An antibody against a Vibrionaceae antitoxin protein

The target is an antitoxin Xre/MbcA/ParS-like toxin-binding domain-containing protein from Vibrionaceae, possibly just one domain of it. The binder is an antibody Fv, numbered sequentially along each chain.

Target sequence: MNEQLDAEIKSRLMAIFNDEALCDEWLSNSKKPLGGVSPLEALKRADGKAKVLEMIARIETGDFS

Starting heavy and light chains: VH: QVQLQQSGPRLVRPSQTLSLTCAISGDSINWPLQAWSWIRQSPSRGLEWLGRTTYARRWINKYAVSVESRITVNPDTSRNQFTLQLNSVTPEDTALYYCARESAFNFGQLAFDYWGQGTLVTVSS VL: QSALTQPASVSGSPGQSITISCTGTSSDFGNYEYFHWYQQHPDKAPKVLLYEDDDRASGVSSRFSGSKSGNTASLTISGLQAEDQADYHCQSYARGGYAVFGGGTKLTVL

Predicted structure:
């Protein structure tokens, strides 16, 4: 994973996937809830961290909608 | 290639527990962001999702409100399978039961992409 | 009553285009919905046709297409063929990740 990536995001994704390649794939693929951009692209925006963390929280609670 | 193979009894008496098993090949039940569901189908209600189990840090279960007091979905990693238990059945639980995988496109969006063959369960004395 | 409303039946002639609708009955679906479509032939399990409104599953003919406007999703089958005669189900998620199916639509090819 990118060394500049937020530590909370890194930690929570590794807890979910337990595989760095899967984490990297998730971070680089576009997501419709993000308006069609990847989590990595969304993180360049001011509100991107909050949106990415919300997606992660949904996964952690089993809300895959 | 992913396959879901169902097994279990086809006749269950009222008040008993309906138990079905879904064995998975070509995938791992604890693969991240895969979810494993039970769905039933009857002429009067069509397709009805009953519940799921999924692994994300821990096993997370979610059940339809209509059956949540009677249902349990259990994963079994050692056998790569998951089970349905539906307690206190009545004739209204007569239906064609399916297991299905909810696949995570881009690890964030799910749809039912693989289905078991179906098991017709009749609840009758 | 289902939160996703589909017509009970639709018919068409070979070569025609037909459209099957699926309408959410709650405003919550308008904010959270991605619709999936399944085809089910007699005595067979459902098979996914479209993901997330309009993405075709692997191996699905381009004759099947989807769209969404507001809280209504649509499945369109162009160049209707006899083998398209089947039941068609829409599916989405209610708030909290509860899967919800429509009542199903029986397509008859005349």
């Amino acid at each position: 994973m990118n060394e500049q990536l937020d530590a909370e995001i890194k930690s929570r994704l590794m807890a979910i996937f337990n595989d760095e390649a899967l984490c990297d794939e998730w971070l680089s693929n576009s997501k419709k809830p993000l308006g069609g951009v990847s989590p990595l692209e969304a993180l360049k925006r001011a509100d991107g961290k909050a949106k990415v963390l919300e997606m992660i929280a949904r996964i952690e609670t089993g809300d895959f909608s | 290639q992913v396959q879901l193979q169902q097994s279990g009894p086809r006749l269950v008496r009222p008040s008993q527990t309906l138990s079905l098993t879904c064995a998975i090949s070509g995938d791992s039940i604890n693969w991240p962001l895969q979810a494993w569901s039970w769905i039933r189908q009857s002429p009067s209600r069509g397709l009805e999702w009953l519940g799921r189990t999924t692994y994300a840090r821990r096993w997370i279960n979610k059940y339809a409100v209509s059956v949540e007091s009677r249902i349990t979905v259990n994963p079994d990693t050692s056998r790569n399978q998951f089970t349905l238990q539906l307690n206190s059945v009545t004739p209204e639980d007569t239906a064609l039961y399916y297991c299905a995988r909810e696949s995570a496109f881009n690890f964030g969006q799910l749809a039912f992409d693989y289905w078991g063959q179906g098991t017709l369960v009749t609840v009758s004395s | 009553q289902s939160a996703l409303t589909q017509p009970a039946s639709v018919s068409g002639s070979p070569g025609q285009s037909i459209t099957i609708s699926c309408t959410g009955t709650s405003s919550d679906f308008g904010n959270y919905e991605y619709f999936h479509w399944y085809q089910q032939h007699p005595d067979k399990a459902p098979k996914v046709l479209l993901y997330e409104d309009d993405d075709r599953a692997s191996g699905v003919s381009s004759r099947f297409s989807g769209s969404k406007s507001g809280n209504t999703a649509s499945l369109t089958i162009s160049g209707l063929q006899a083998e398209d005669q089947a039941d068609y189900h829409c599916q989405s998620y209610a708030r909290g990740g509860y899967a919800v199916f429509g009542g199903g639509t029986k397509l008859t090819v005349l």

The site on the target combines helices bearing hydrophobic residues, including F17, L22, W26 and I59, with a loop from N29 to P33 and a tail from G62 to S65. All structures and outcomes here are computed predictions, plausible but untested by experiment.

(1) Heavy Q109P, in CDR-H3, ranks level with the starting design. The glutamine has no stable target contact, and proline only grazes target F64. Heavy F107 gains a backbone hydrogen bond to target K31, while heavy L33 loses its contact with target F64 and light E52 its salt bridge to target K32. These shifts may cancel out, and the starting design remains the current lead.

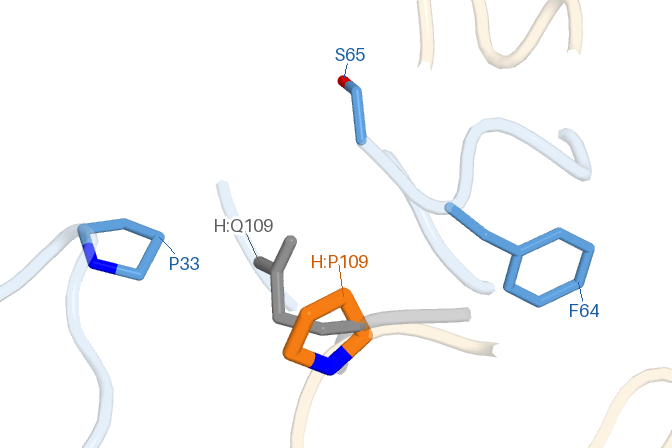
Heavy Q109P beside target P33, F64 and S65, with the old side chain gray, the new one orange and target residues blue. Only one of the repeated predictions is pictured each time, with dashes for its possible hydrogen bonds; the text goes by what most predictions agree on, which may be fewer bonds.

(2) Heavy L33F in CDR-H1, together with heavy I60E in CDR-H2, ranks lower. In the current lead, heavy L33 nestles among target F17, I59 and F64, and heavy I60 rests against target G62. The variant cannot be placed reliably on the target, so its contacts are unknown. A rigid ring might crowd the hydrophobic cluster, or a new carboxylate might suit the acidic tail poorly, but neither edit can be blamed individually.

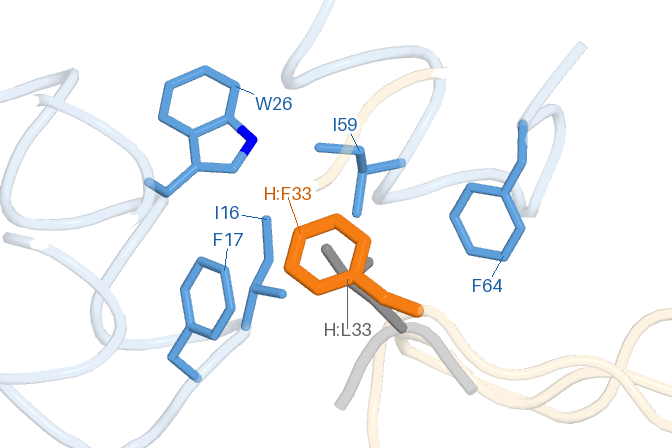
Heavy L33F with target I16, F17, W26, I59 and F64.

(3) Pairing heavy P32A in CDR-H1 with heavy R57Y in CDR-H2 gives a lower-ranking variant. The proline originally lies against target F17 and L22, and the arginine against target A15. Alanine offers less surface and frees the backbone, while tyrosine replaces a flexible cation with a broad ring. Either could matter, but there is no trustworthy arrangement of the new complex to examine.

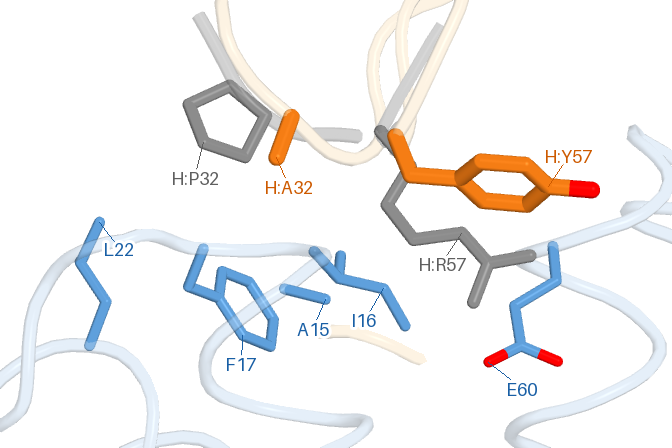
Heavy P32A and R57Y with target A15, I16, F17, L22 and E60.

(4) With heavy S103D and F107R, both in CDR-H3, the antibody ranks higher. Neither serine nor aspartate at heavy 103 holds a target contact. The phenylalanine at heavy 107 brushes target W26 and I59, and the arginine just reaches target K31. Nearby, heavy F105 gains a backbone hydrogen bond to target K31 and heavy Q109 settles against target S65, although light E52 loses its backbone hydrogen bond and salt bridge to target K32. The benefit may come from a reseated loop and cannot be assigned to one edit. Both are carried into the current lead.

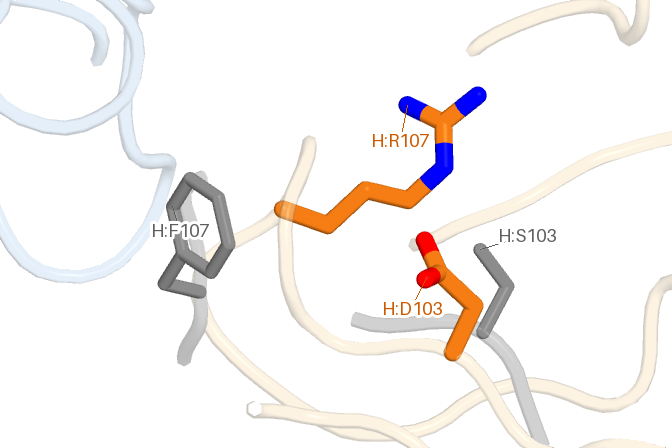
Heavy S103D and F107R, with the old binder laid onto the new pose and no target residue near enough to draw.

(5) Heavy P32I combined with heavy R57Y ranks lower than the current lead. Isoleucine keeps the proline's contact with target F17 and adds target I16. The arginine in this lead forms a salt bridge with target E60, whereas tyrosine touches that glutamate without pairing its charge. Tyrosine's bulk or the loss of proline's backbone restraint may outweigh the added packing, though the paired edits leave the cause open.

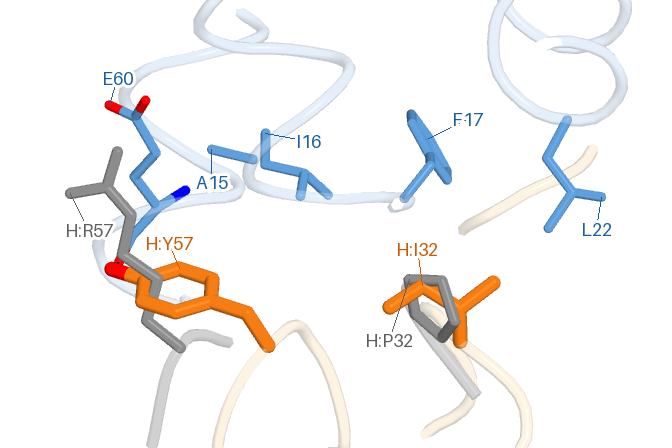
Heavy P32I and R57Y with target A15, I16, F17, L22 and E60.

(6) Heavy I60M leaves the ranking essentially unchanged. Isoleucine leans on target T61, while methionine meets the adjacent G62, and heavy R57 gains contact with target I16. Either hydrophobic side chain appears adequate at this CDR-H2 position, and the current lead keeps isoleucine.

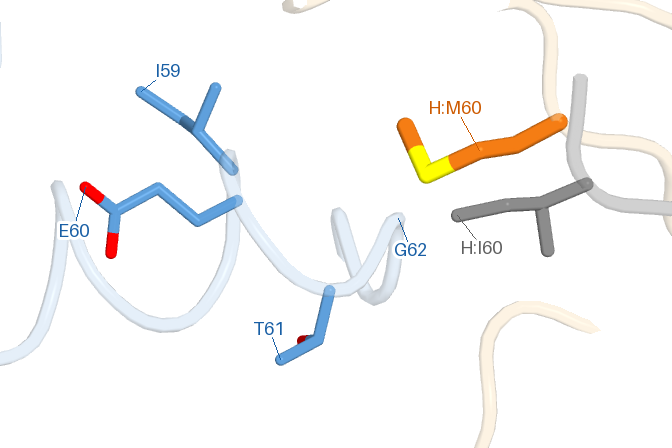
Heavy I60M with target I59, E60, T61 and G62.

(7) The heavy R57K variant ranks about even with the current lead. Lysine preserves the positive charge but gives up the packing and salt bridge with target E60, merely skimming target A15. That salt bridge therefore seems to contribute little, and its loss alone is unlikely to explain variant 5. The edit is not retained.

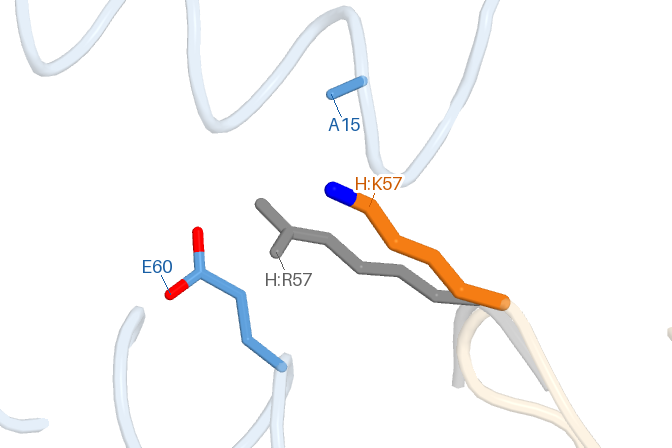
Heavy R57K with target A15 and E60.

(8) Light Y34L, in CDR-L1, makes no appreciable difference to the rank. Tyrosine lies along target K32, and leucine covers both K32 and P33, while light E52 regains its backbone hydrogen bond to target K32. An aliphatic side chain can apparently stand in for the ring against the hydrocarbon parts of lysine and proline. Tyrosine stays in the current lead.

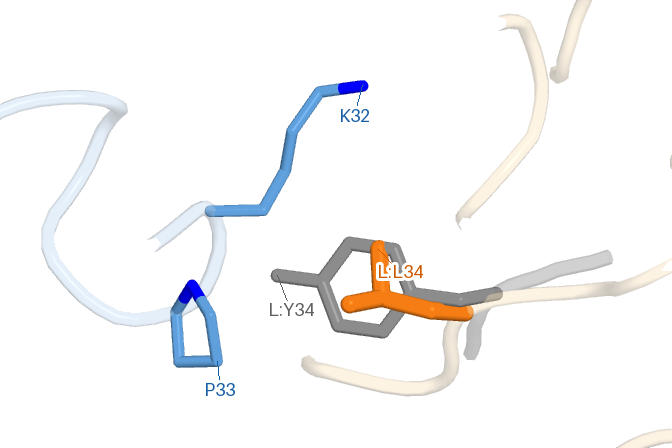
Light Y34L with target K32 and P33.

(9) At the same position, light Y34H ranks lower. Histidine meets target K32 as tyrosine does, so the contacts do not explain the drop. Since leucine is tolerated, one inference is that hydrophobic surface matters more here than aromaticity, and the small, polar imidazole supplies too little.

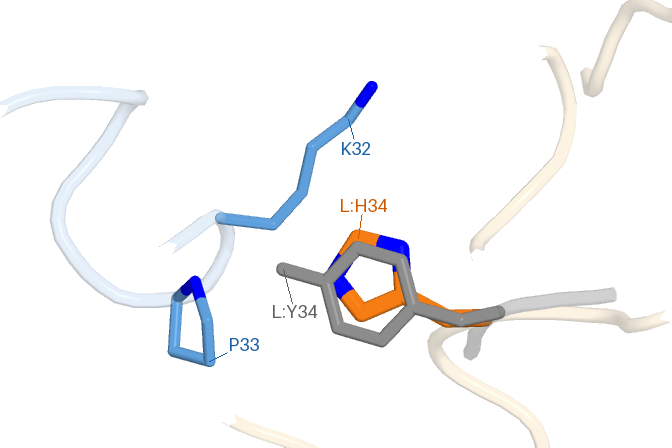
Light Y34H with target K32 and P33.

(10) Heavy F105R, in CDR-H3, ranks on a par with the current lead. Phenylalanine presses against target F17, E25 and W26, and its backbone hydrogen-bonds to target K31. Arginine exchanges these contacts for a salt bridge with target E25. Heavy P32 also recovers target L22, and light E52 its backbone hydrogen bond to target K32. These gains may offset the lost aromatic packing, and the edit is not carried forward.

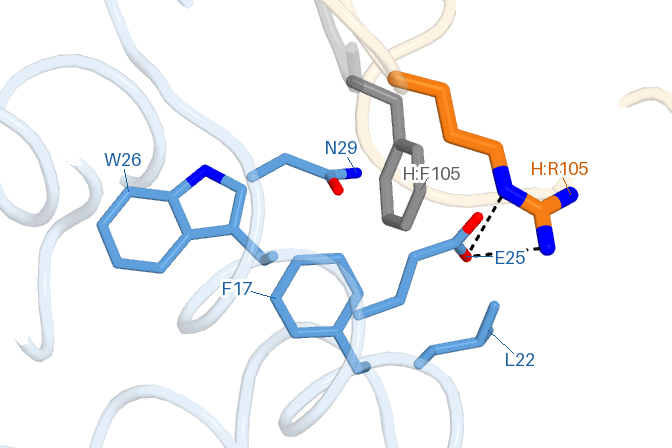
Heavy F105R with target F17, L22, E25, W26 and N29.

(11) Introducing heavy E102T in CDR-H3 yields a variant that ranks higher. The glutamate has no lasting target contact, whereas threonine sits against target F64. Heavy A35 and R52 also close around that ring, and heavy R52 hydrogen-bonds to the backbone of target G62, though heavy Q109 leaves target S65. A carboxylate is costly to bury beside a phenyl ring, so a shorter, neutral residue plausibly lets a pocket form. This variant becomes the current lead.

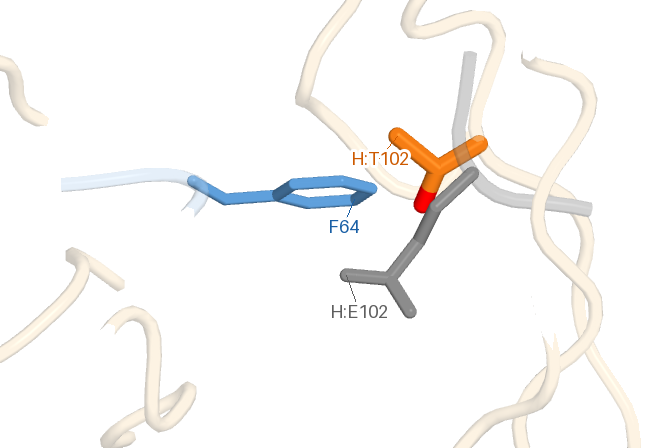
Heavy E102T with target F64.

(12) Light G97L, in CDR-L3, ranks lower. Glycine's backbone hydrogen bond to target D63 gives way to leucine packing on that aspartate. Light G96 gains a main-chain hydrogen bond with target F64, but heavy R107 loses the contact with target P33 and the hydrogen bond to the backbone of target S65 that it makes in the current lead. A bulky side chain seems a poor exchange for close backbone recognition and may displace the tail.

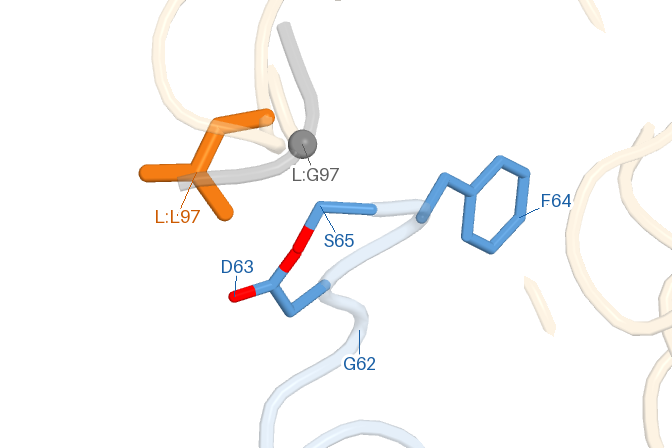
Light G97L with target G62, D63, F64 and S65.

(13) Heavy Q109P, now made in the current lead, ranks lower. Neither residue holds a contact with the target. However, heavy T102 and light Y93 both lose touch with target F64, which meets heavy T54 instead. The same edit is neutral in variant 1, suggesting that proline's backbone constraint becomes costly once there is a pocket involving heavy T102 to distort.

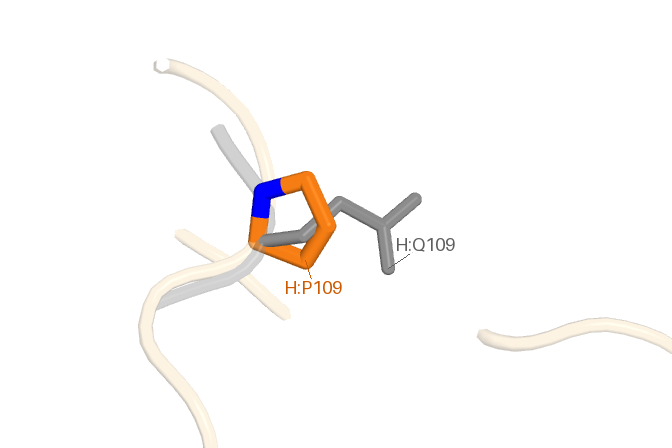
Heavy Q109P, with no target residue near enough to draw.

(14) With heavy R57S, the variant ranks higher. By this stage the arginine simply rests against target A15. Serine hydrogen-bonds to the backbone of target A15, lies against target I16 and forms a backbone-to-backbone hydrogen bond with it. Heavy R58 also gains a hydrogen bond to the backbone of target E60. A small polar side chain probably allows a closer approach than arginine, lysine or tyrosine does. The edit joins the current lead.

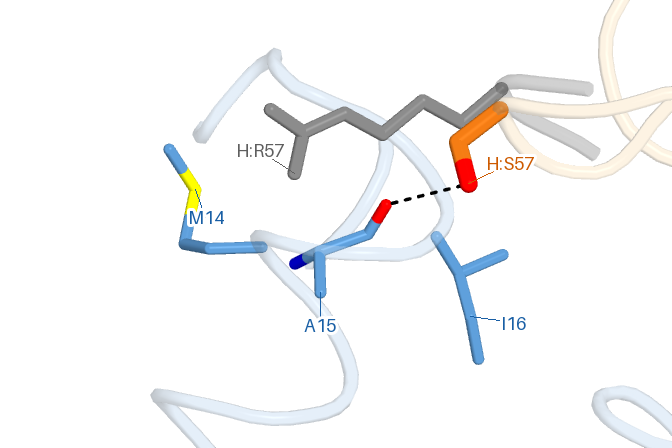
Heavy R57S with target M14, A15 and I16.

(15) Light G97K places the antibody lower in the ranking. Lysine touches target D63 without forming a salt bridge, and glycine's backbone hydrogen bond to that residue disappears. Light Y93 also loses target S65. Elsewhere, heavy K62 meets target G62 and hydrogen-bonds to the backbone of target T61, and heavy N106 hydrogen-bonds to target N29, evidently without making up the loss. As with leucine, the likely cost is a large side chain where the backbone needs to come close.

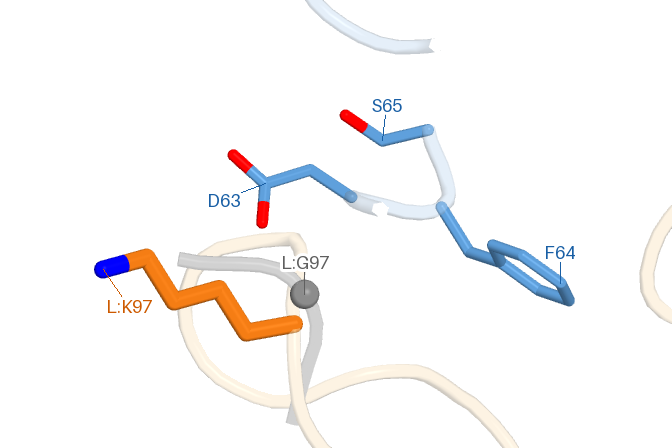
Light G97K with target D63, F64 and S65.

The best design overall is variant 14, carrying heavy R57S, E102T, S103D and F107R. It ranks far higher than the starting design, and its interface is predicted with moderate confidence.

Final heavy and light chains: VH: QVQLQQSGPRLVRPSQTLSLTCAISGDSINWPLQAWSWIRQSPSRGLEWLGRTTYASRWINKYAVSVESRITVNPDTSRNQFTLQLNSVTPEDTALYYCARTDAFNRGQLAFDYWGQGTLVTVSS VL: QSALTQPASVSGSPGQSITISCTGTSSDFGNYEYFHWYQQHPDKAPKVLLYEDDDRASGVSSRFSGSKSGNTASLTISGLQAEDQADYHCQSYARGGYAVFGGGTKLTVL

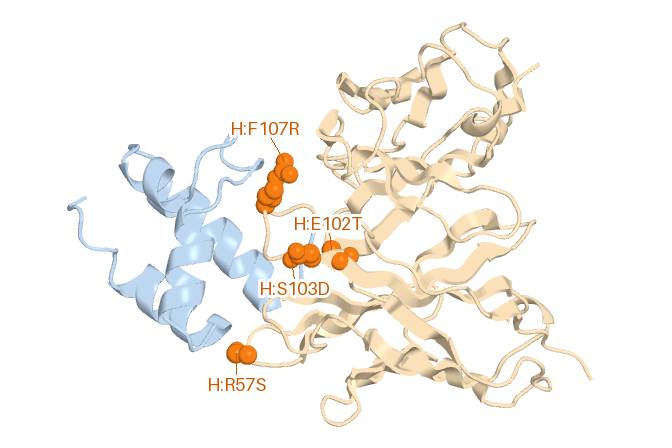
The whole final complex, with the target pale blue, the binder pale orange and the side chains that differ from the start as orange spheres.

The predictions favor a binder that encloses target F64 with heavy A35, R52, T102, A104 and L110 and light Y93, with a small, neutral residue at heavy 102. Hydrophobic heavy W31, P32, L33 and F105 cover the patch around target F17 and L22, although arginine is tolerated at heavy 105. Serine at heavy 57 suits the backbone of target A15 and I16, and heavy D103 and R107 are favored as a pair. Target K32 is met by acidic light E52, D54 and D55 and by tyrosine or leucine at light 34, while glycine at light 97 offers its backbone to target D63. The predictions argue against large side chains at light 97, histidine at light 34, proline at heavy 109 once the pocket has formed, and the combinations of heavy L33F with I60E or heavy R57Y with P32A or P32I.